Substitutions in a nanobody directed at a PRC-barrel domain protein

An isoleucine at the start of a short loop, followed by leucine, asparagine and glycine, marked the site addressed on the target, a PRC-barrel domain-containing protein from unclassified Candidatus Epulonipiscium. All structures and outcomes here were computed, and none was checked by experiment.

Target sequence: MRMGSMHRKEVINILNGVKLGYICDAEVESSTGHVTALVVPGPAKVMGIFGREYEWVIPWENIRQIGKDTILVEVPDNEQPRR

Starting nanobody: QVQLVESGGGLVQAGGSLRLSCGASGTSNIILPMGWYRQASGKQRELVASISDRGTTGYADSVKGRFTISRDNAKNTVYLQMNSLKPEDTAVYYCKALVSLIDSYADYWGQGTQVTVSS

Co-folded model of the target and the binder:
Amino acid sequence: MRMGSMHRKEVINILNGVKLGYICDAEVESSTGHVTALVVPGPAKVMGIFGREYEWVIPWENIRQIGKDTILVEVPDNEQPRR
Amino acid sequence: QVQLVESGGGLVQAGGSLRLSCGASGTSNIILPMGWYRQASGKQRELVASISDRGTTGYADSVKGRFTISRDNAKNTVYLQMNSLKPEDTAVYYCKALVSLIDSYADYWGQGTQVTVSS
């Protein structure tokens, strides 16, 4: 699977059914080249004028399934998005 | 076709209780999280409570300690026990379910049930 196809997939938190958005970036461990997390941007602030309030950084181990059109993840309520 | 049918809404005095039910029918597919949303007049629909297929629950801050979500997977039914109701809980309550499909997932919504809390 190519990383370029990932940003067309919608990320859904399977714990509560909330749609987090689409992948915009990935974190990689520079010493190994392994993908360690996927990044999903939060909503734009007021019409995008002030950037974004936060982003979701979803560790690779929290990905339940990568499907054709969706990525299922587990994001517990106690996890906070990166601001 | 998947259908969600809510019941248990109505008029209740402040401090009272109601129990909402939502049954899902029309599918043999796996139903993943189920949840309750509400929409007060002039407001956006908001998530009230959710429960995963494995029983993990989540609540909006405004209802924590007063509402309890539960689920019967054998019946594909989700329940919302609403205690200590306040006038601000007045809204149409909607059931939602995320259902697995072939190669995708889809949200299904019920028609809504009115909850009115009088002071």

Residues were numbered sequentially along each chain, without an antibody scheme. Initially, nanobody L32 and P33 in CDR1 lay against that isoleucine, target I14. In CDR2, S50 and S52 touched target N16 and L15, and R54 paired with target E74. In CDR3, Y105 rested on target T70 and L72, and D107 paired with target K19. Each mutant was compared with the parent sequence, the best design up to that point.

L98M, in CDR3, ranked about level with the parent sequence and was not kept. Methionine lay against target I12 as leucine had. Nanobody Y105 traded a hydrogen bond to target Q65 for one to K19, and other small gains and losses apparently cancelled.

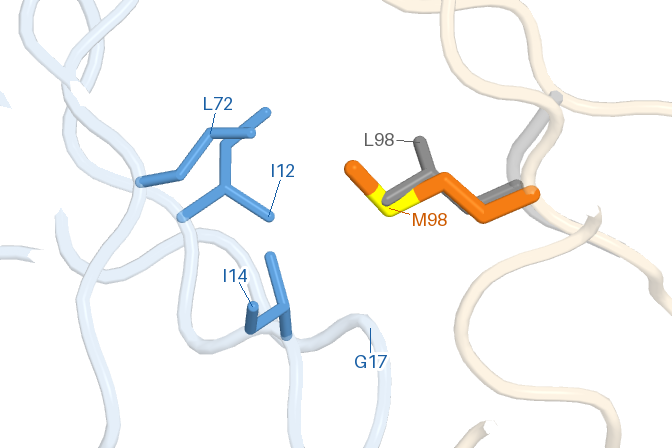
L98M near target I12, I14 and L72, with the old side chain gray, the new one orange and target residues blue. The close-ups each come from a single predicted structure, whose polar contacts are dashed; the text follows the consensus of the predictions, so the two can differ.

G58L/S104D was expected to help, and both substitutions were carried forward. In CDR2, leucine rested against target D77, which glycine had only grazed. In CDR3, aspartate hydrogen-bonded to the backbone of target K68, D69 and T70 and to the T70 side chain, despite the like charge of D69. Either substitution could have supplied the gain.

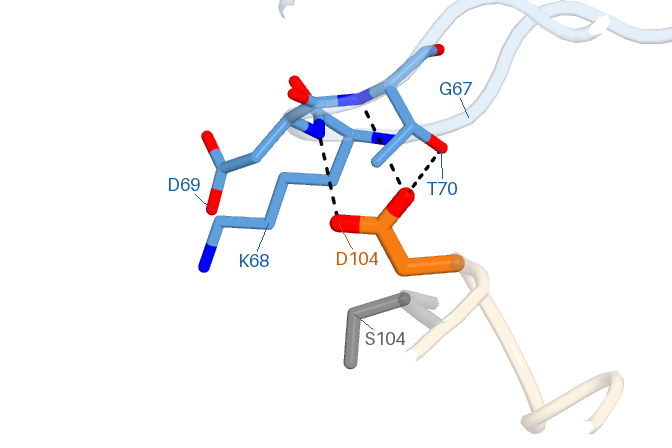
S104D beside target G67, K68, D69 and T70.

L98M, made in this new parent sequence, was predicted to boost binding greatly and was retained. The pose shifted, and position 98 moved from target I12 to I14. Nanobody S50 gained a hydrogen bond to the backbone of target L15, and framework L47 reached target N16. The flexible methionine probably suited an arrangement made accessible by the preceding substitutions, since it had made no difference without them.

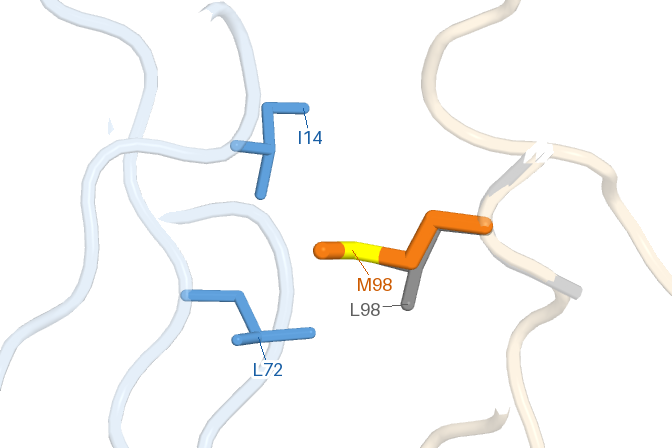
L98M near target I14 and L72, with the old binder laid onto the new pose.

R54F/S100L ranked far lower. In CDR2, arginine had hydrogen-bonded to the backbone of target E61 while lying along target R64; phenylalanine kept only the packing. In CDR3, leucine replaced a hydrogen bond to target Q65 with a nonpolar contact. The loss of either polar interaction might have been responsible.

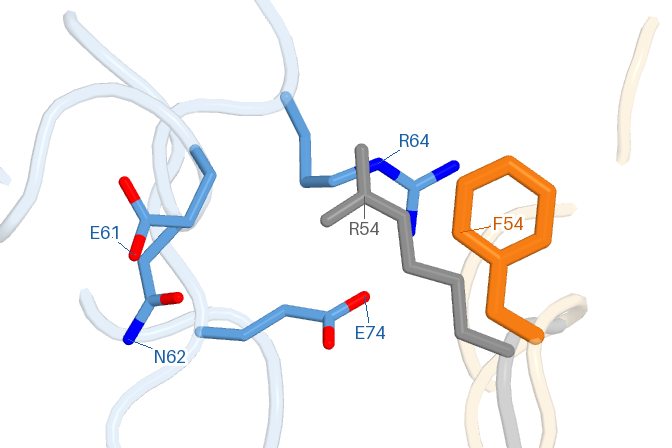
R54F among target E61, N62, R64 and E74.

With S50G/R54I/L101M/D103N, predicted binding was much weaker, and no reliable pose emerged. The side chains that had bonded to the backbone of target L15 and E61 were both removed. Nanobody L101 and D103 had bonded to target Q65 and K68 through their own backbones, so the CDR2 losses were the more obvious suspects.

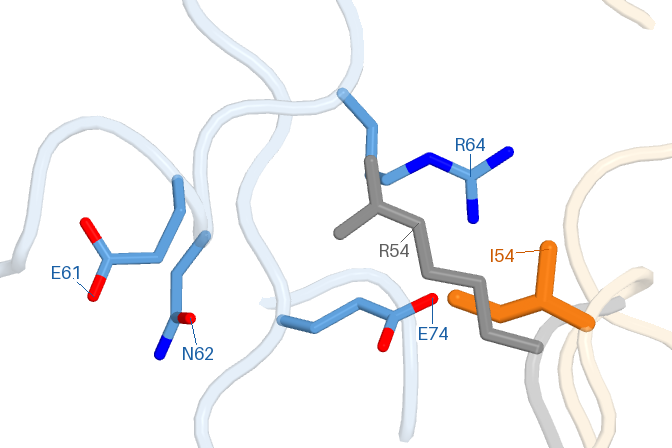
R54I with target E61, N62, R64 and E74.

S50F/S52T/R54H/L101G was expected to hurt severely. The model could not place this mutant with confidence. Phenylalanine may have been too bulky beside target L15, histidine too short to reach target E61, and glycine too flexible for CDR3. Threonine kept a hydroxyl where serine had bonded to target E74, but its own effect was unknown.

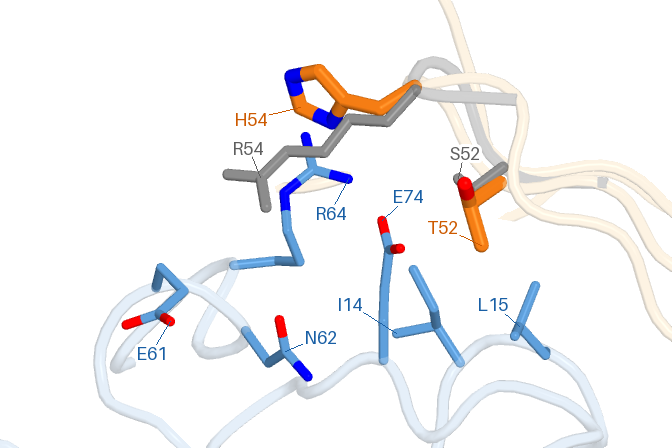
R54H and S52T near target L15, E61, R64 and E74, with the mutant laid onto the earlier pose.

D53Y/R54D/T56R/T57H, all in CDR2, was predicted to diminish binding sharply. Tyrosine gave up the salt bridge from D53 to target R64. Nanobody D54 took over that pairing, but lay near the like charge of target E74 and lost the bond to E61. Nanobody R56 paired with target E74 while approaching the positive R64, and H57 made a backbone bond with target D77. Nanobody S52 and L101 also lost hydrogen bonds, so the new pairings apparently did not repay the disruption.

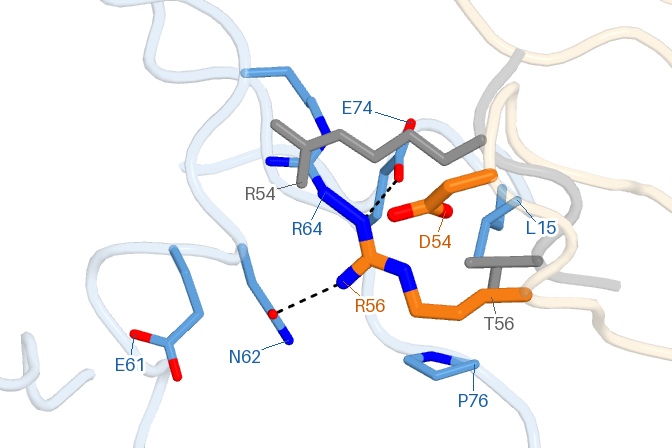
T56R and R54D among target L15, E61, N62, R64, E74 and P76.

S50T/D53R/T56D/Y59Q ranked far below the parent sequence and gave no dependable pose. It put arginine where aspartate had paired with target R64, and aspartate where threonine had bonded to target E74. Repulsion at both places was a plausible cause, although the substitutions next to target L15 and D77 could have contributed.

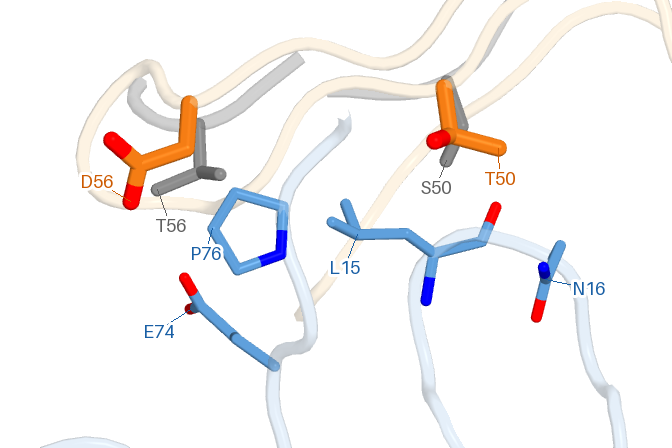
T56D and S50T near target L15, N16, E74 and P76, with the mutant laid onto the earlier pose.

L58N alone made predicted binding much weaker. Leucine had lain against target L15, N16 and D77, and with asparagine the pose became uncertain. The two side chains are similar in size, which suggested that this pose depended on a nonpolar surface there.

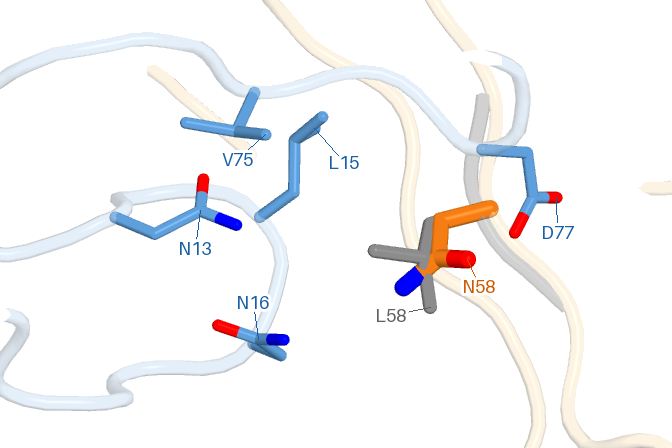
L58N near target L15, N16 and D77, with the mutant laid onto the earlier pose.

S50I/R54Y/M98L/D104H was expected to hurt greatly, and no convincing complex was found. It removed the serine hydroxyl beside target L15 and the arginine that reached target E61, and it reversed the methionine substitution at target I14. Nanobody D104 had by then bonded to target Q65 through its backbone, leaving the effect of histidine hard to judge.

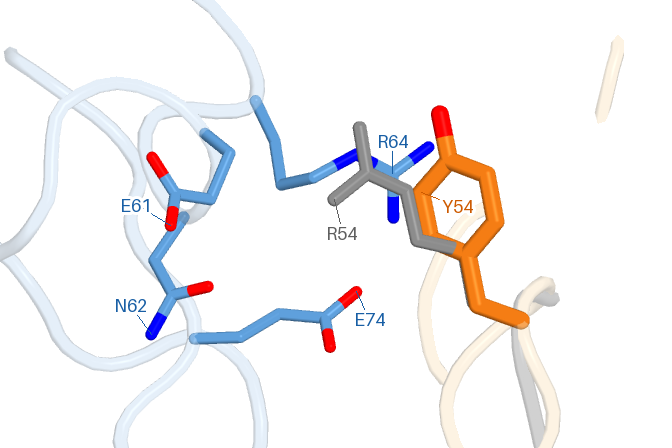
R54Y near target E61, N62, R64 and E74, with the mutant laid onto the earlier pose.

For S50M/R54D, predicted binding was far weaker. Two CDR2 substitutions sufficed to leave the placement unresolved. Methionine could not reproduce the serine's hydrogen bond to target L15, and aspartate brought a short, negative side chain toward target E61 and E74.

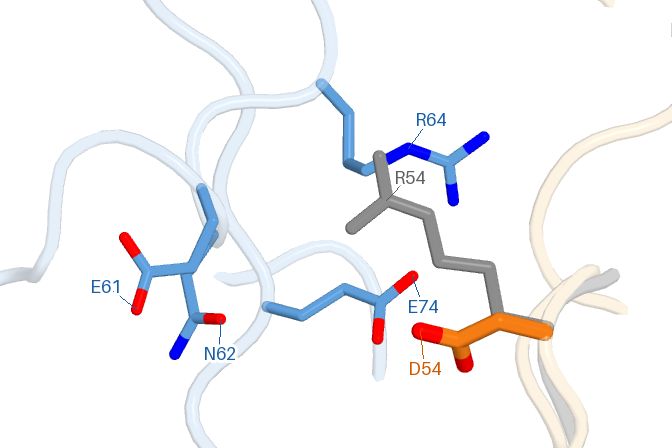
R54D near target E61, N62, R64 and E74, with the mutant laid onto the earlier pose.

S50V/T57Y/L58I/D103S ranked much lower, with no trustworthy pose. Nanobody T57 had scarcely met the target, and D103 had bonded through its backbone. Valine and isoleucine, both branched close to the main chain, may have fitted poorly against target L15, and valine also lacked the serine hydroxyl.

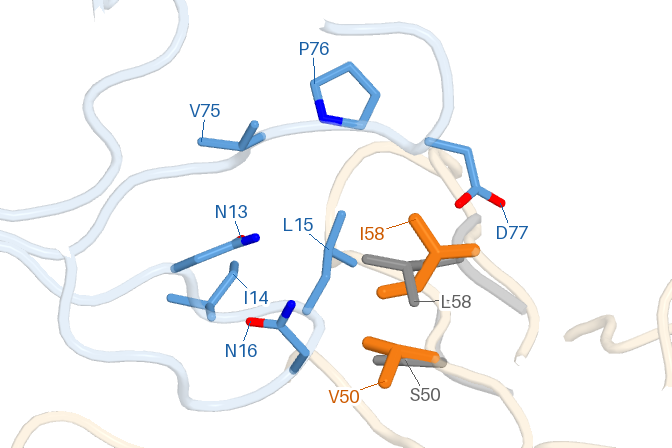
L58I and S50V near target L15, N16 and D77, with the mutant laid onto the earlier pose.

D107N, in CDR3, left predicted binding essentially unchanged and was not adopted. The initial salt bridge to target K19 was already gone, and neither side chain made a lasting contact, so the charge probably mattered little.

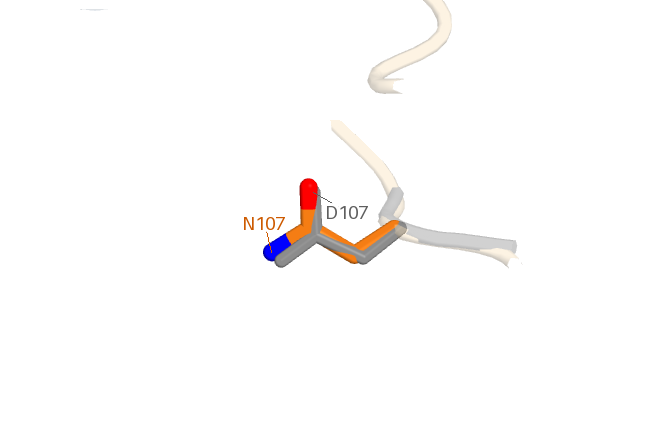
D107N, with no target residue close enough to be drawn.

P33V/S50G/M98S/S100H was predicted to diminish binding considerably. Valine touched target L15 as well as I14, but glycine lost the bond to L15, serine no longer reached I14, and histidine only brushed target Q65. Nanobody Y105 also left target T70. One added contact seemingly could not offset these losses.

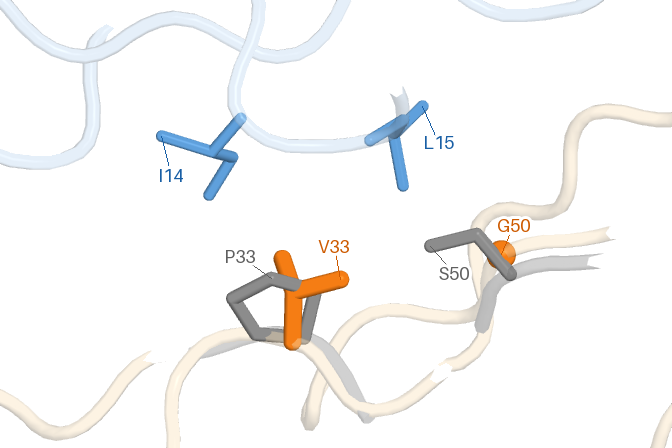
P33V and S50G beside target I14 and L15.

P33A/T56S/S100L/D107N ranked higher and became the parent sequence. Alanine stayed on target I14, which nanobody L32 now also touched. Serine kept the contacts with target E74 and P76 while releasing L15, and nanobody R54 gained a salt bridge to target E74. Leucine lay against target Q65, and N107 stayed clear of the target. No single substitution could be credited, but the tolerance of S100L here pointed to R54F as the likelier cause of that pair's earlier decline.

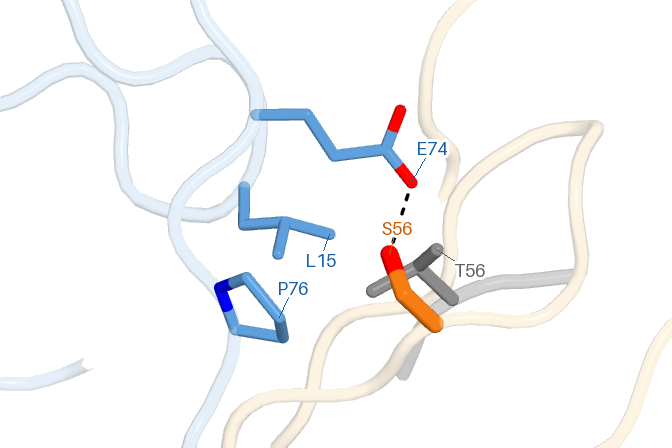
T56S beside target L15, E74 and P76.

L32F/L100S ranked about the same as the parent sequence and was not retained. In CDR1, phenylalanine added target Q65 and L72 to the leucine's contacts with I14 and R64. Serine, however, hardly reached target Q65, and nanobody L101 lost its backbone bond there. The gains and losses may have balanced.

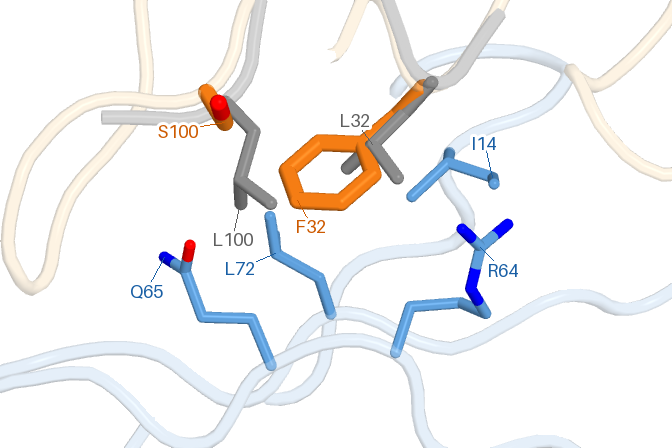
L32F and L100S near target I14, R64, Q65 and L72.

The best design carried P33A/T56S/G58L/L98M/S100L/S104D/D107N. It ranked far higher than the starting nanobody, and its interface was predicted with confidence.

Final nanobody: QVQLVESGGGLVQAGGSLRLSCGASGTSNIILAMGWYRQASGKQRELVASISDRGSTLYADSVKGRFTISRDNAKNTVYLQMNSLKPEDTAVYYCKAMVLLIDDYANYWGQGTQVTVSS

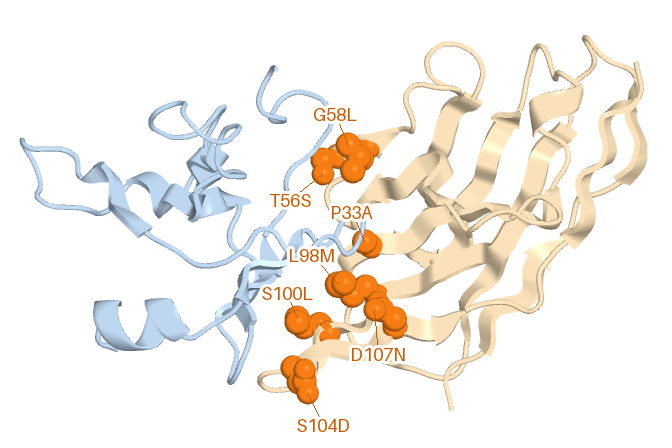
The final complex, with the target pale blue, the binder pale orange and side chains differing from the start as orange spheres.

Overall, the predictions favored nonpolar cover for the target's I14 loop, supplied by nanobody L32, A33 and M98 around I14 and by L58 against L15 and N16. Leucine at 58 and methionine at 98 had the clearest support from single substitutions, the latter only once G58L/S104D was present. The charged patch of target E61, R64 and E74 was best met by nanobody D53 and R54, with small hydroxyl side chains at 52 and 56. Serine was favored at nanobody position 50, bonded to the backbone of target L15. CDR3 held target Q65 and K68 largely through its backbone, with Y105 covering target I12, T70 and L72, while position 107 accepted either aspartate or asparagine.

The predictions argued against a polar amide at nanobody position 58, against reversing the CDR2 charges, and against replacing S50 or R54. Every mutant altered at either of those two positions ranked far lower, although neither was ever substituted alone.